Designing a minibinder for an ArnR1-like winged helix protein

The target is an ArnR1-like winged helix-turn-helix domain-containing protein from Aeropyrum. Its site is a largely hydrophobic helical surface, bordered by charged side chains and extending onto neighboring strands and a loop.

Target sequence: MEGLIYAVLKAIGENGVLTPGDAVRLVSAPRYRVLAAFQVLEELGLAETIYSRGSHKVFALTSLGRKVLLAVENGLTIRGLLEEGVERASPTLSEASSADQVISSGT

Starting binder, 75 residues: SIEAIMAMLSPLDDLVENLEIPEEEEEEEEEDEDKLWKKIRKKNSDMLIMYLKKILKENPGLPSELKSVIEKKIS

The binder meets the site with three helices and a loop. All structures and outcomes here reflect a computer's picture of the interface, not laboratory measurements. Each round makes replacements in the reference, meaning the best binder so far, and is judged against it. Replacements carry forward only when they produce a new reference.

1. What happens with I5W, L12V and V16Y in the first helix? Prediction: binding is much weaker. In the reference, binder Ile5 touches target Ala71, while binder Leu12 and Val16 cover a patch including target Ile5, Ala36 and Leu44. The variant cannot be placed reliably, so crowding by the new rings is only a possible explanation.

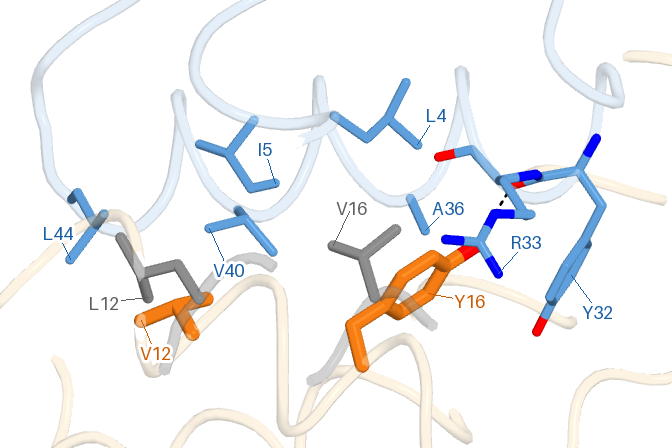
V16Y and L12V, with old side chains in gray, new ones in orange, and target residues including Ile5, Ala36 and Leu44 in blue. Dashes in these pictures mark polar contacts in a single prediction; a bond that most other predictions lack is treated as absent in the text.

2. How do E28W, R41H and L66W fare? Prediction: the effect is strongly negative. Binder loop position 28 stays out of steady contact, and third-helix Trp66 reaches beyond target Leu64 to Leu46 and Val68. In the binder's second helix, however, the shorter, mostly neutral His41 loses arginine's salt bridge to target Glu43, which may outweigh that extra packing.

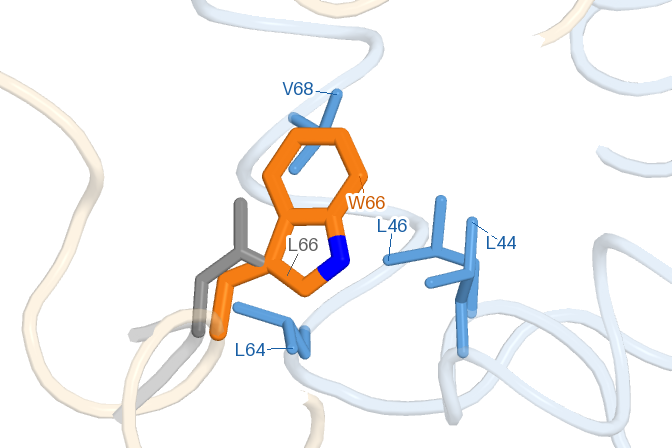
L66W beside target Leu46, Leu64 and Val68.

3. What follows from I2M and D13W? Prediction: binding is greatly reduced. Binder Ile2 originally touches target Ala71, and binder Asp13 hydrogen-bonds to the backbone of target Leu4 and Ile5. Aspartate suits the exposed amides at the start of a helix, a role tryptophan cannot fill. That is a plausible cause, although the variant has no dependable placement to inspect.

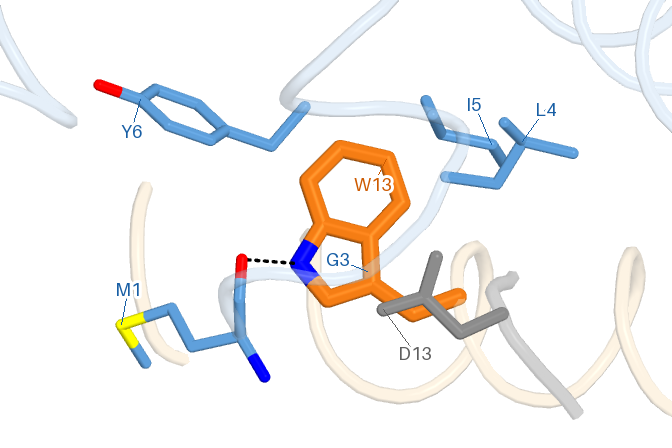
D13W near target Gly3, Leu4 and Ile5.

4. What do D34Y and W37F do in the second helix? Prediction: binding is improved, and this design becomes the reference. Binder Asp34 only grazes target Ser55, whereas tyrosine lies against target Thr49, Ser52 and Lys57 and hydrogen-bonds to Ser52. Binder Phe37 keeps tryptophan's target partners: Pro20, Leu35, Phe38, Gln39, Lys57 and Phe59. Wider strand coverage, a better-fitting ring, or both could be responsible.

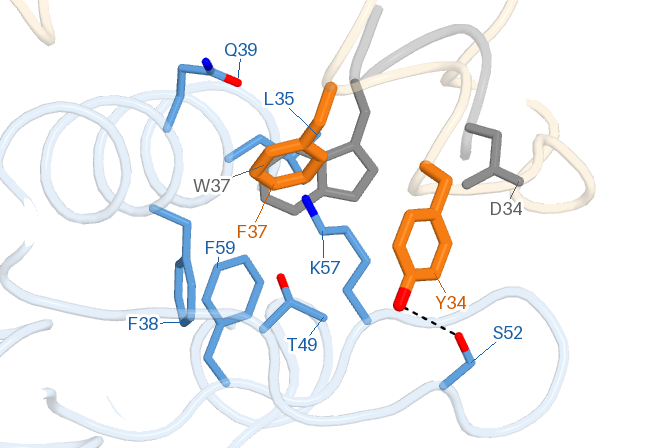
W37F and D34Y among target Leu35, Phe38, Ser52, Lys57 and Phe59.

5. What is the effect of M8Y, L12F and E33I? Prediction: binding is far weaker, with no trustworthy arrangement of the complex. In the reference, binder Met8 skims target Val68, and binder Leu12 meets target Ile5 and Leu44. Binder Glu33 forms a salt bridge with target Arg31 and hydrogen bonds with target Ser55, His56 and Lys57. Isoleucine lacks the polar side chain behind much of this network, which may contribute.

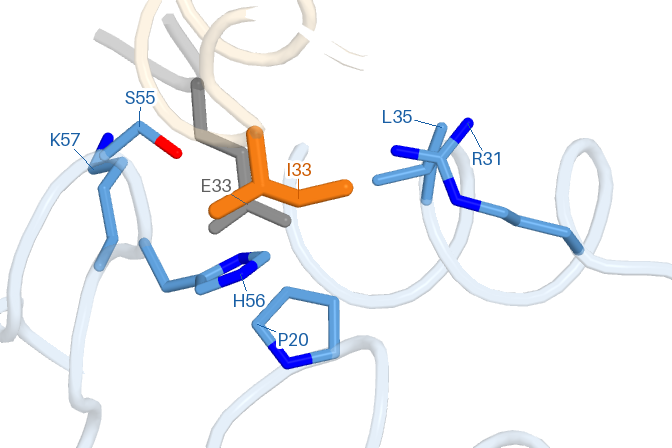
E33I, overlaid on the earlier design's pose, near target Arg31, Ser55, His56 and Lys57.

6. How does the binder respond to E17I, E23Q and E33P? Prediction: the effect is negative. Binder Ile17 trades a salt bridge with target Arg33 for packing, and loop position 23 loses a faint touch on target Tyr32. Binder Pro33 rests against target Ser55 and Lys57 but makes none of glutamate's hydrogen bonds, probably because it has neither a carboxylate nor a backbone NH.

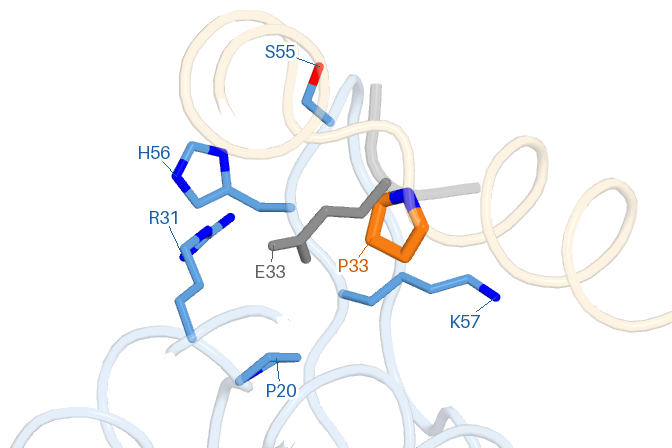
E33P beside target Ser55, His56 and Lys57.

7. What comes of L9F and I40Q? Prediction: binding is reduced. At binder position 9, leucine touches target Val72, while phenylalanine also reaches target Ile5, Tyr6, Leu9 and Val68. Yet binder Ile5 and Leu12 lose their previous contacts, and binder Gln40 gives up isoleucine's contact with target Gln39. The larger ring may gain its contacts at its neighbors' expense.

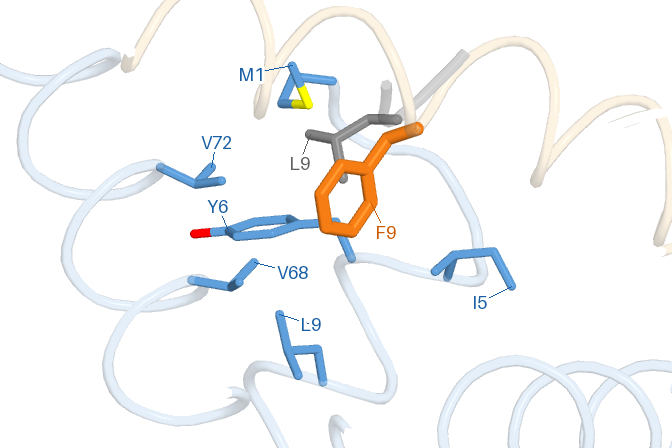
L9F among target Ile5, Tyr6, Leu9, Val68 and Val72.

8. Where do I2L and R41F lead? Prediction: binding is weaker. Binder Leu2 keeps target Ala71 and adds Asn74 and Gly75. Binder Phe41 lies against target Gln39 and Glu43 but cannot form arginine's salt bridge, suggesting that packing is a poor substitute for charge pairing here.

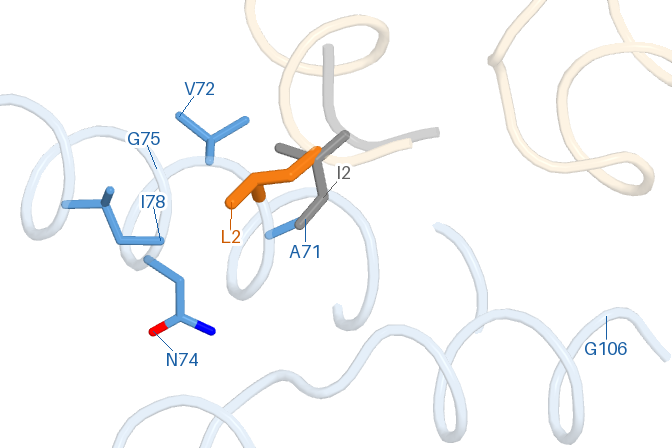
I2L near target Ala71, Asn74 and Gly75.

9. What happens with E17M, I21M and E25A, in and beside the loop? Prediction: the effect is positive, making this the new reference. Binder Met17 packs against target Arg33 in place of a salt bridge. Binder Met21 extends from target Tyr32 to Leu35 and Ala36. Binder position 25, previously free, now touches target Tyr32 and hydrogen-bonds through its backbone to target Arg31; binder Glu26 and Glu27 also gain contacts. The loop seems to settle onto the target, though no single replacement can be credited.

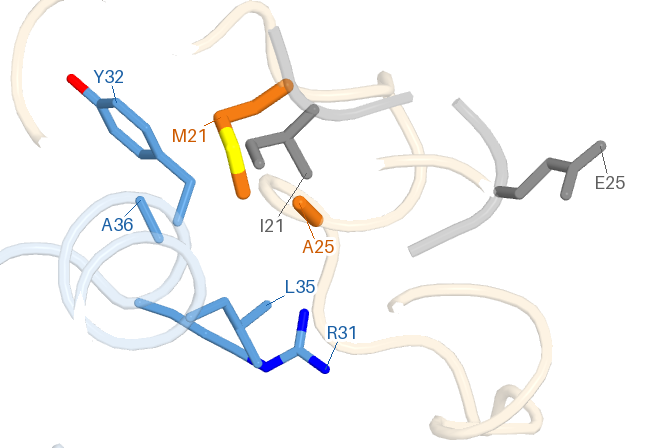
I21M and E25A beside target Arg31, Tyr32, Leu35 and Ala36.

10. How do D13N, E33T and M47Q compare with the reference? Prediction: binding is much weaker. Binder Asn13 still hydrogen-bonds to the target backbone, and position 47 remains out of steady contact. The short Thr33 loses the binder's hydrogen bonds to target Ser55, His56 and Lys57, a likely contributor alongside lost loop contacts.

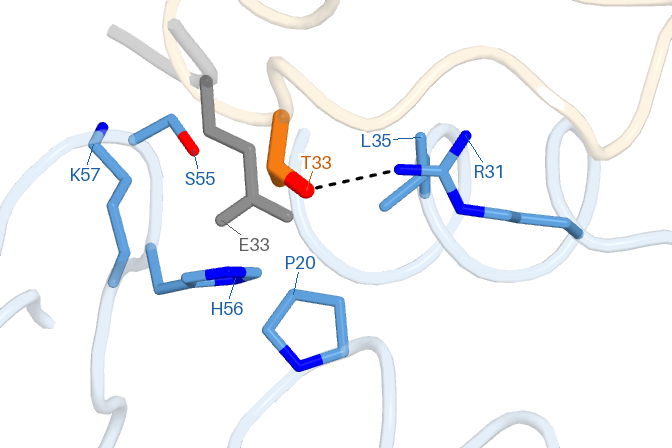
E33T near target Pro20, Ser55, His56 and Lys57.

11. What do I40Y and R41H bring? Prediction: binding is reduced. Neither new side chain holds a lasting contact, so the second helix loses both its packing from position 40 onto target Gln39 and its salt bridge to target Glu43. The binder loop also sheds contacts with target Arg31 and Tyr32, which may add to the cost.

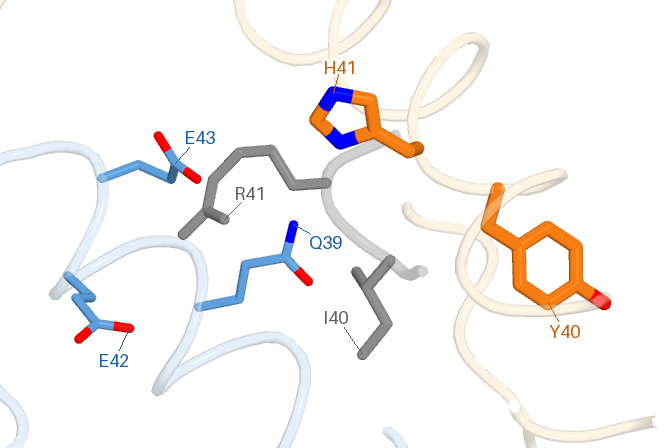
R41H and I40Y beside target Gln39, Glu42 and Glu43.

12. What results from L9S and Y34H? Prediction: the effect is negative. Binder His34 retains tyrosine's contact with target Lys57 and adds a hydrogen bond to target Ser52. Small, polar serine at binder position 9 abandons target Val72, and the loop loses some contacts. The new hydrogen bond apparently does not compensate.

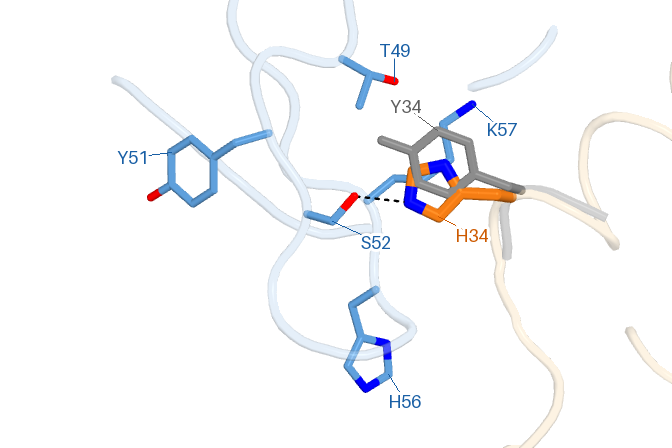
Y34H near target Ser52 and Lys57.

13. How do L15A and Y34D turn out? Prediction: binding is weaker. Binder Ala15 scarcely reaches target Val40, which leucine covers. Binder Asp34 keeps contact with target Lys57 and gains a salt bridge to it. Lost hydrophobic surface at either position may matter more than the added charge pair.

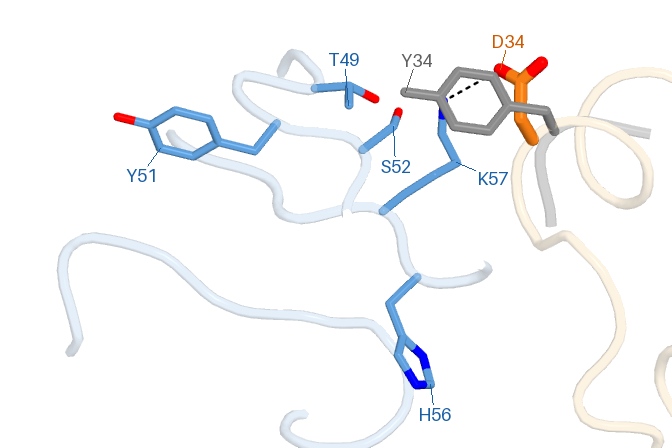
Y34D beside target Thr49, Ser52 and Lys57.

14. What is the effect of D13N, L19F and S45M? Prediction: binding is reduced. Binder Asn13 preserves the backbone bonds to target Leu4 and Ile5, binder Phe19 spreads from target Ala36 to Gln39 and Val40, and binder Met45 just brushes target Glu43. Meanwhile binder Met21 leaves target Leu35, and binder Ala25 leaves target Arg31 and Tyr32. A disturbed loop or the missing charge at position 13 could explain this.

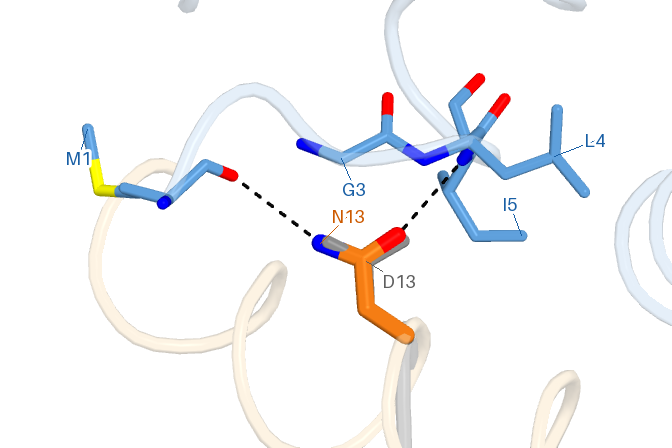
D13N near target Met1, Gly3, Leu4 and Ile5.

15. What follows when M17E and F37W restore two starting residues? Prediction: the effect is negative. Binder Glu17 loses methionine's contact with target Arg33, and binder Trp37 keeps only target Gln39 from phenylalanine's pocket. Tryptophan occupies that pocket in the starting design, so its fit seems to depend on the surrounding residues.

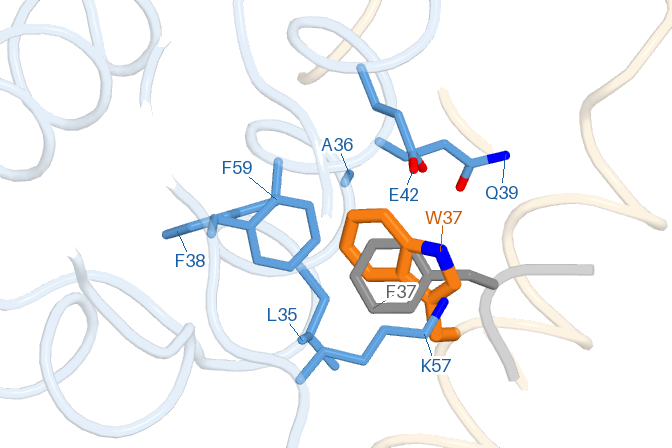
F37W with target Leu35, Phe38, Gln39, Lys57 and Phe59.

16. How does the binder fare with D13N, Y34D and I40D? Prediction: binding is greatly reduced. Binder Asn13 keeps its bond to target Leu4 but loses target Ile5. Binder Asp34 pairs with target Lys57 instead of packing against it, while binder Asp40 hardly meets target Gln39. The first helix also loses some hydrophobic contacts, so several losses probably accumulate.

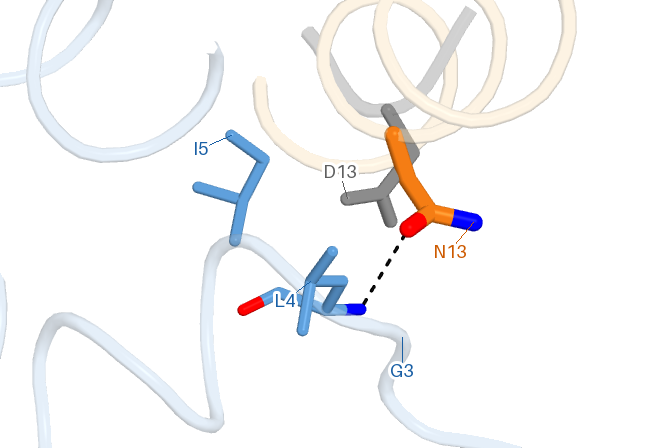
D13N beside target Gly3, Leu4 and Ile5.

17. What comes of E24D, L36K and E65D? Prediction: binding is weaker, and the binder shifts on the target. Binder Asp24 loses a backbone hydrogen bond to target Arg31, and binder Lys36 loses leucine's marginal contacts. In the third helix, Asp65 keeps the salt bridge to target Lys67 but leaves target Leu64. Side-chain length may matter even when charge is preserved.

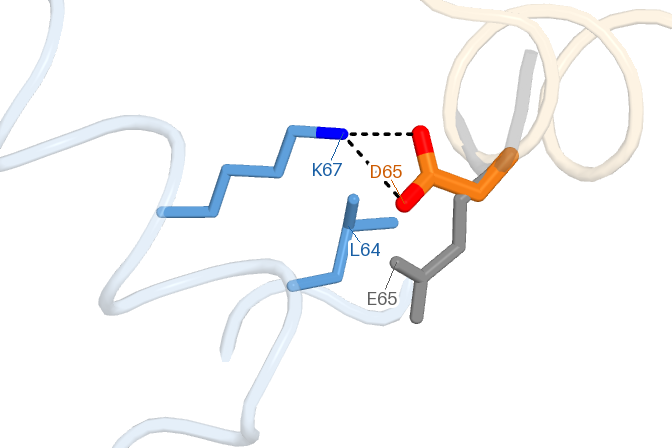
E65D near target Leu64 and Lys67.

18. What do I5K and E24Q do? Prediction: the effect is strongly negative. In the reference, binder Ile5 rests on target Ala71, and the backbone of binder Glu24 bonds to target Arg31. Placing lysine's charge against a nonpolar patch could be costly, but the variant's position is too uncertain for contacts to settle the cause.

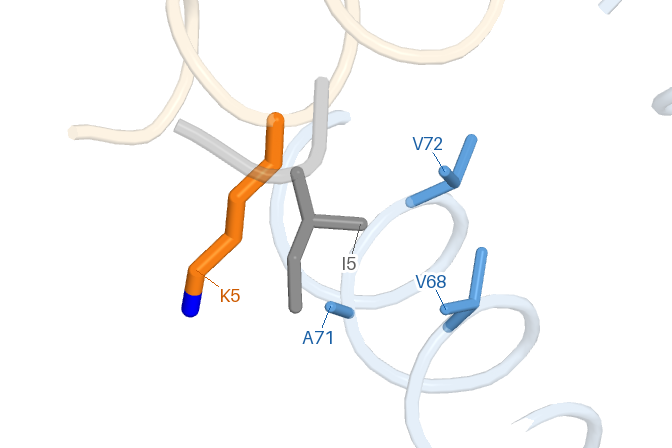
I5K beside target Val68, Ala71 and Val72.

The best design overall comes from round 9 and carries E17M, I21M, E25A, D34Y and W37F. Its predicted binding is much stronger than the starting binder's, and its interface is modelled with confidence.

Final sequence: SIEAIMAMLSPLDDLVMNLEMPEEAEEEEEEDEYKLFKKIRKKNSDMLIMYLKKILKENPGLPSELKSVIEKKIS

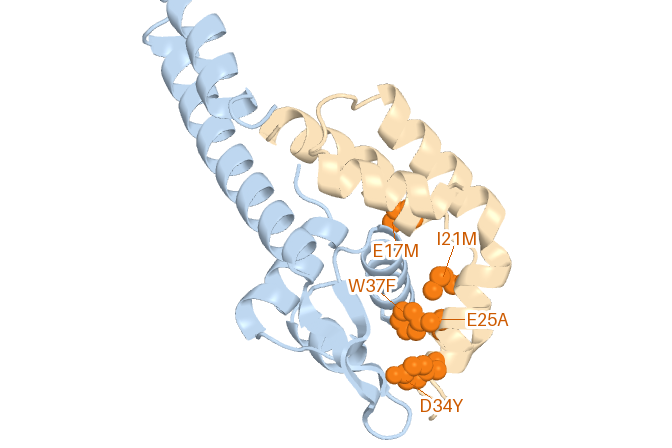
The final complex, with the target in pale blue, the binder in pale orange, and side chains that differ from the start as orange spheres.

The predictions favor an aliphatic face on the binder's first helix. Ile2, Ile5, Met6 and Leu9 cover the region around target Ala71 and Val72, while binder Leu12, Leu15 and Val16 cover target Ile5, Val40 and Leu44. Binder Leu66, Val69 and Ile70 extend this packing over target Leu64 and Leu44. Two sets of binder residues are favored as groups: aromatic Tyr34 and Phe37 at the strands and adjoining pocket, and flexible Met17 and Met21 with small Ala25 along target Arg31 to Ala36.

Around this packing, the predictions favor specific polar partners: binder Asp13 for the backbone of target Leu4 and Ile5, binder Glu33 for target Ser55 to Lys57, and binder Arg41 for target Glu43. Every variant that replaces one of these fares worse, though always alongside other replacements. With the same caution, the predictions argue against bulky rings, charges or smaller side chains at the aliphatic positions tested on the first helix, and against gaining local contacts while loosening the loop.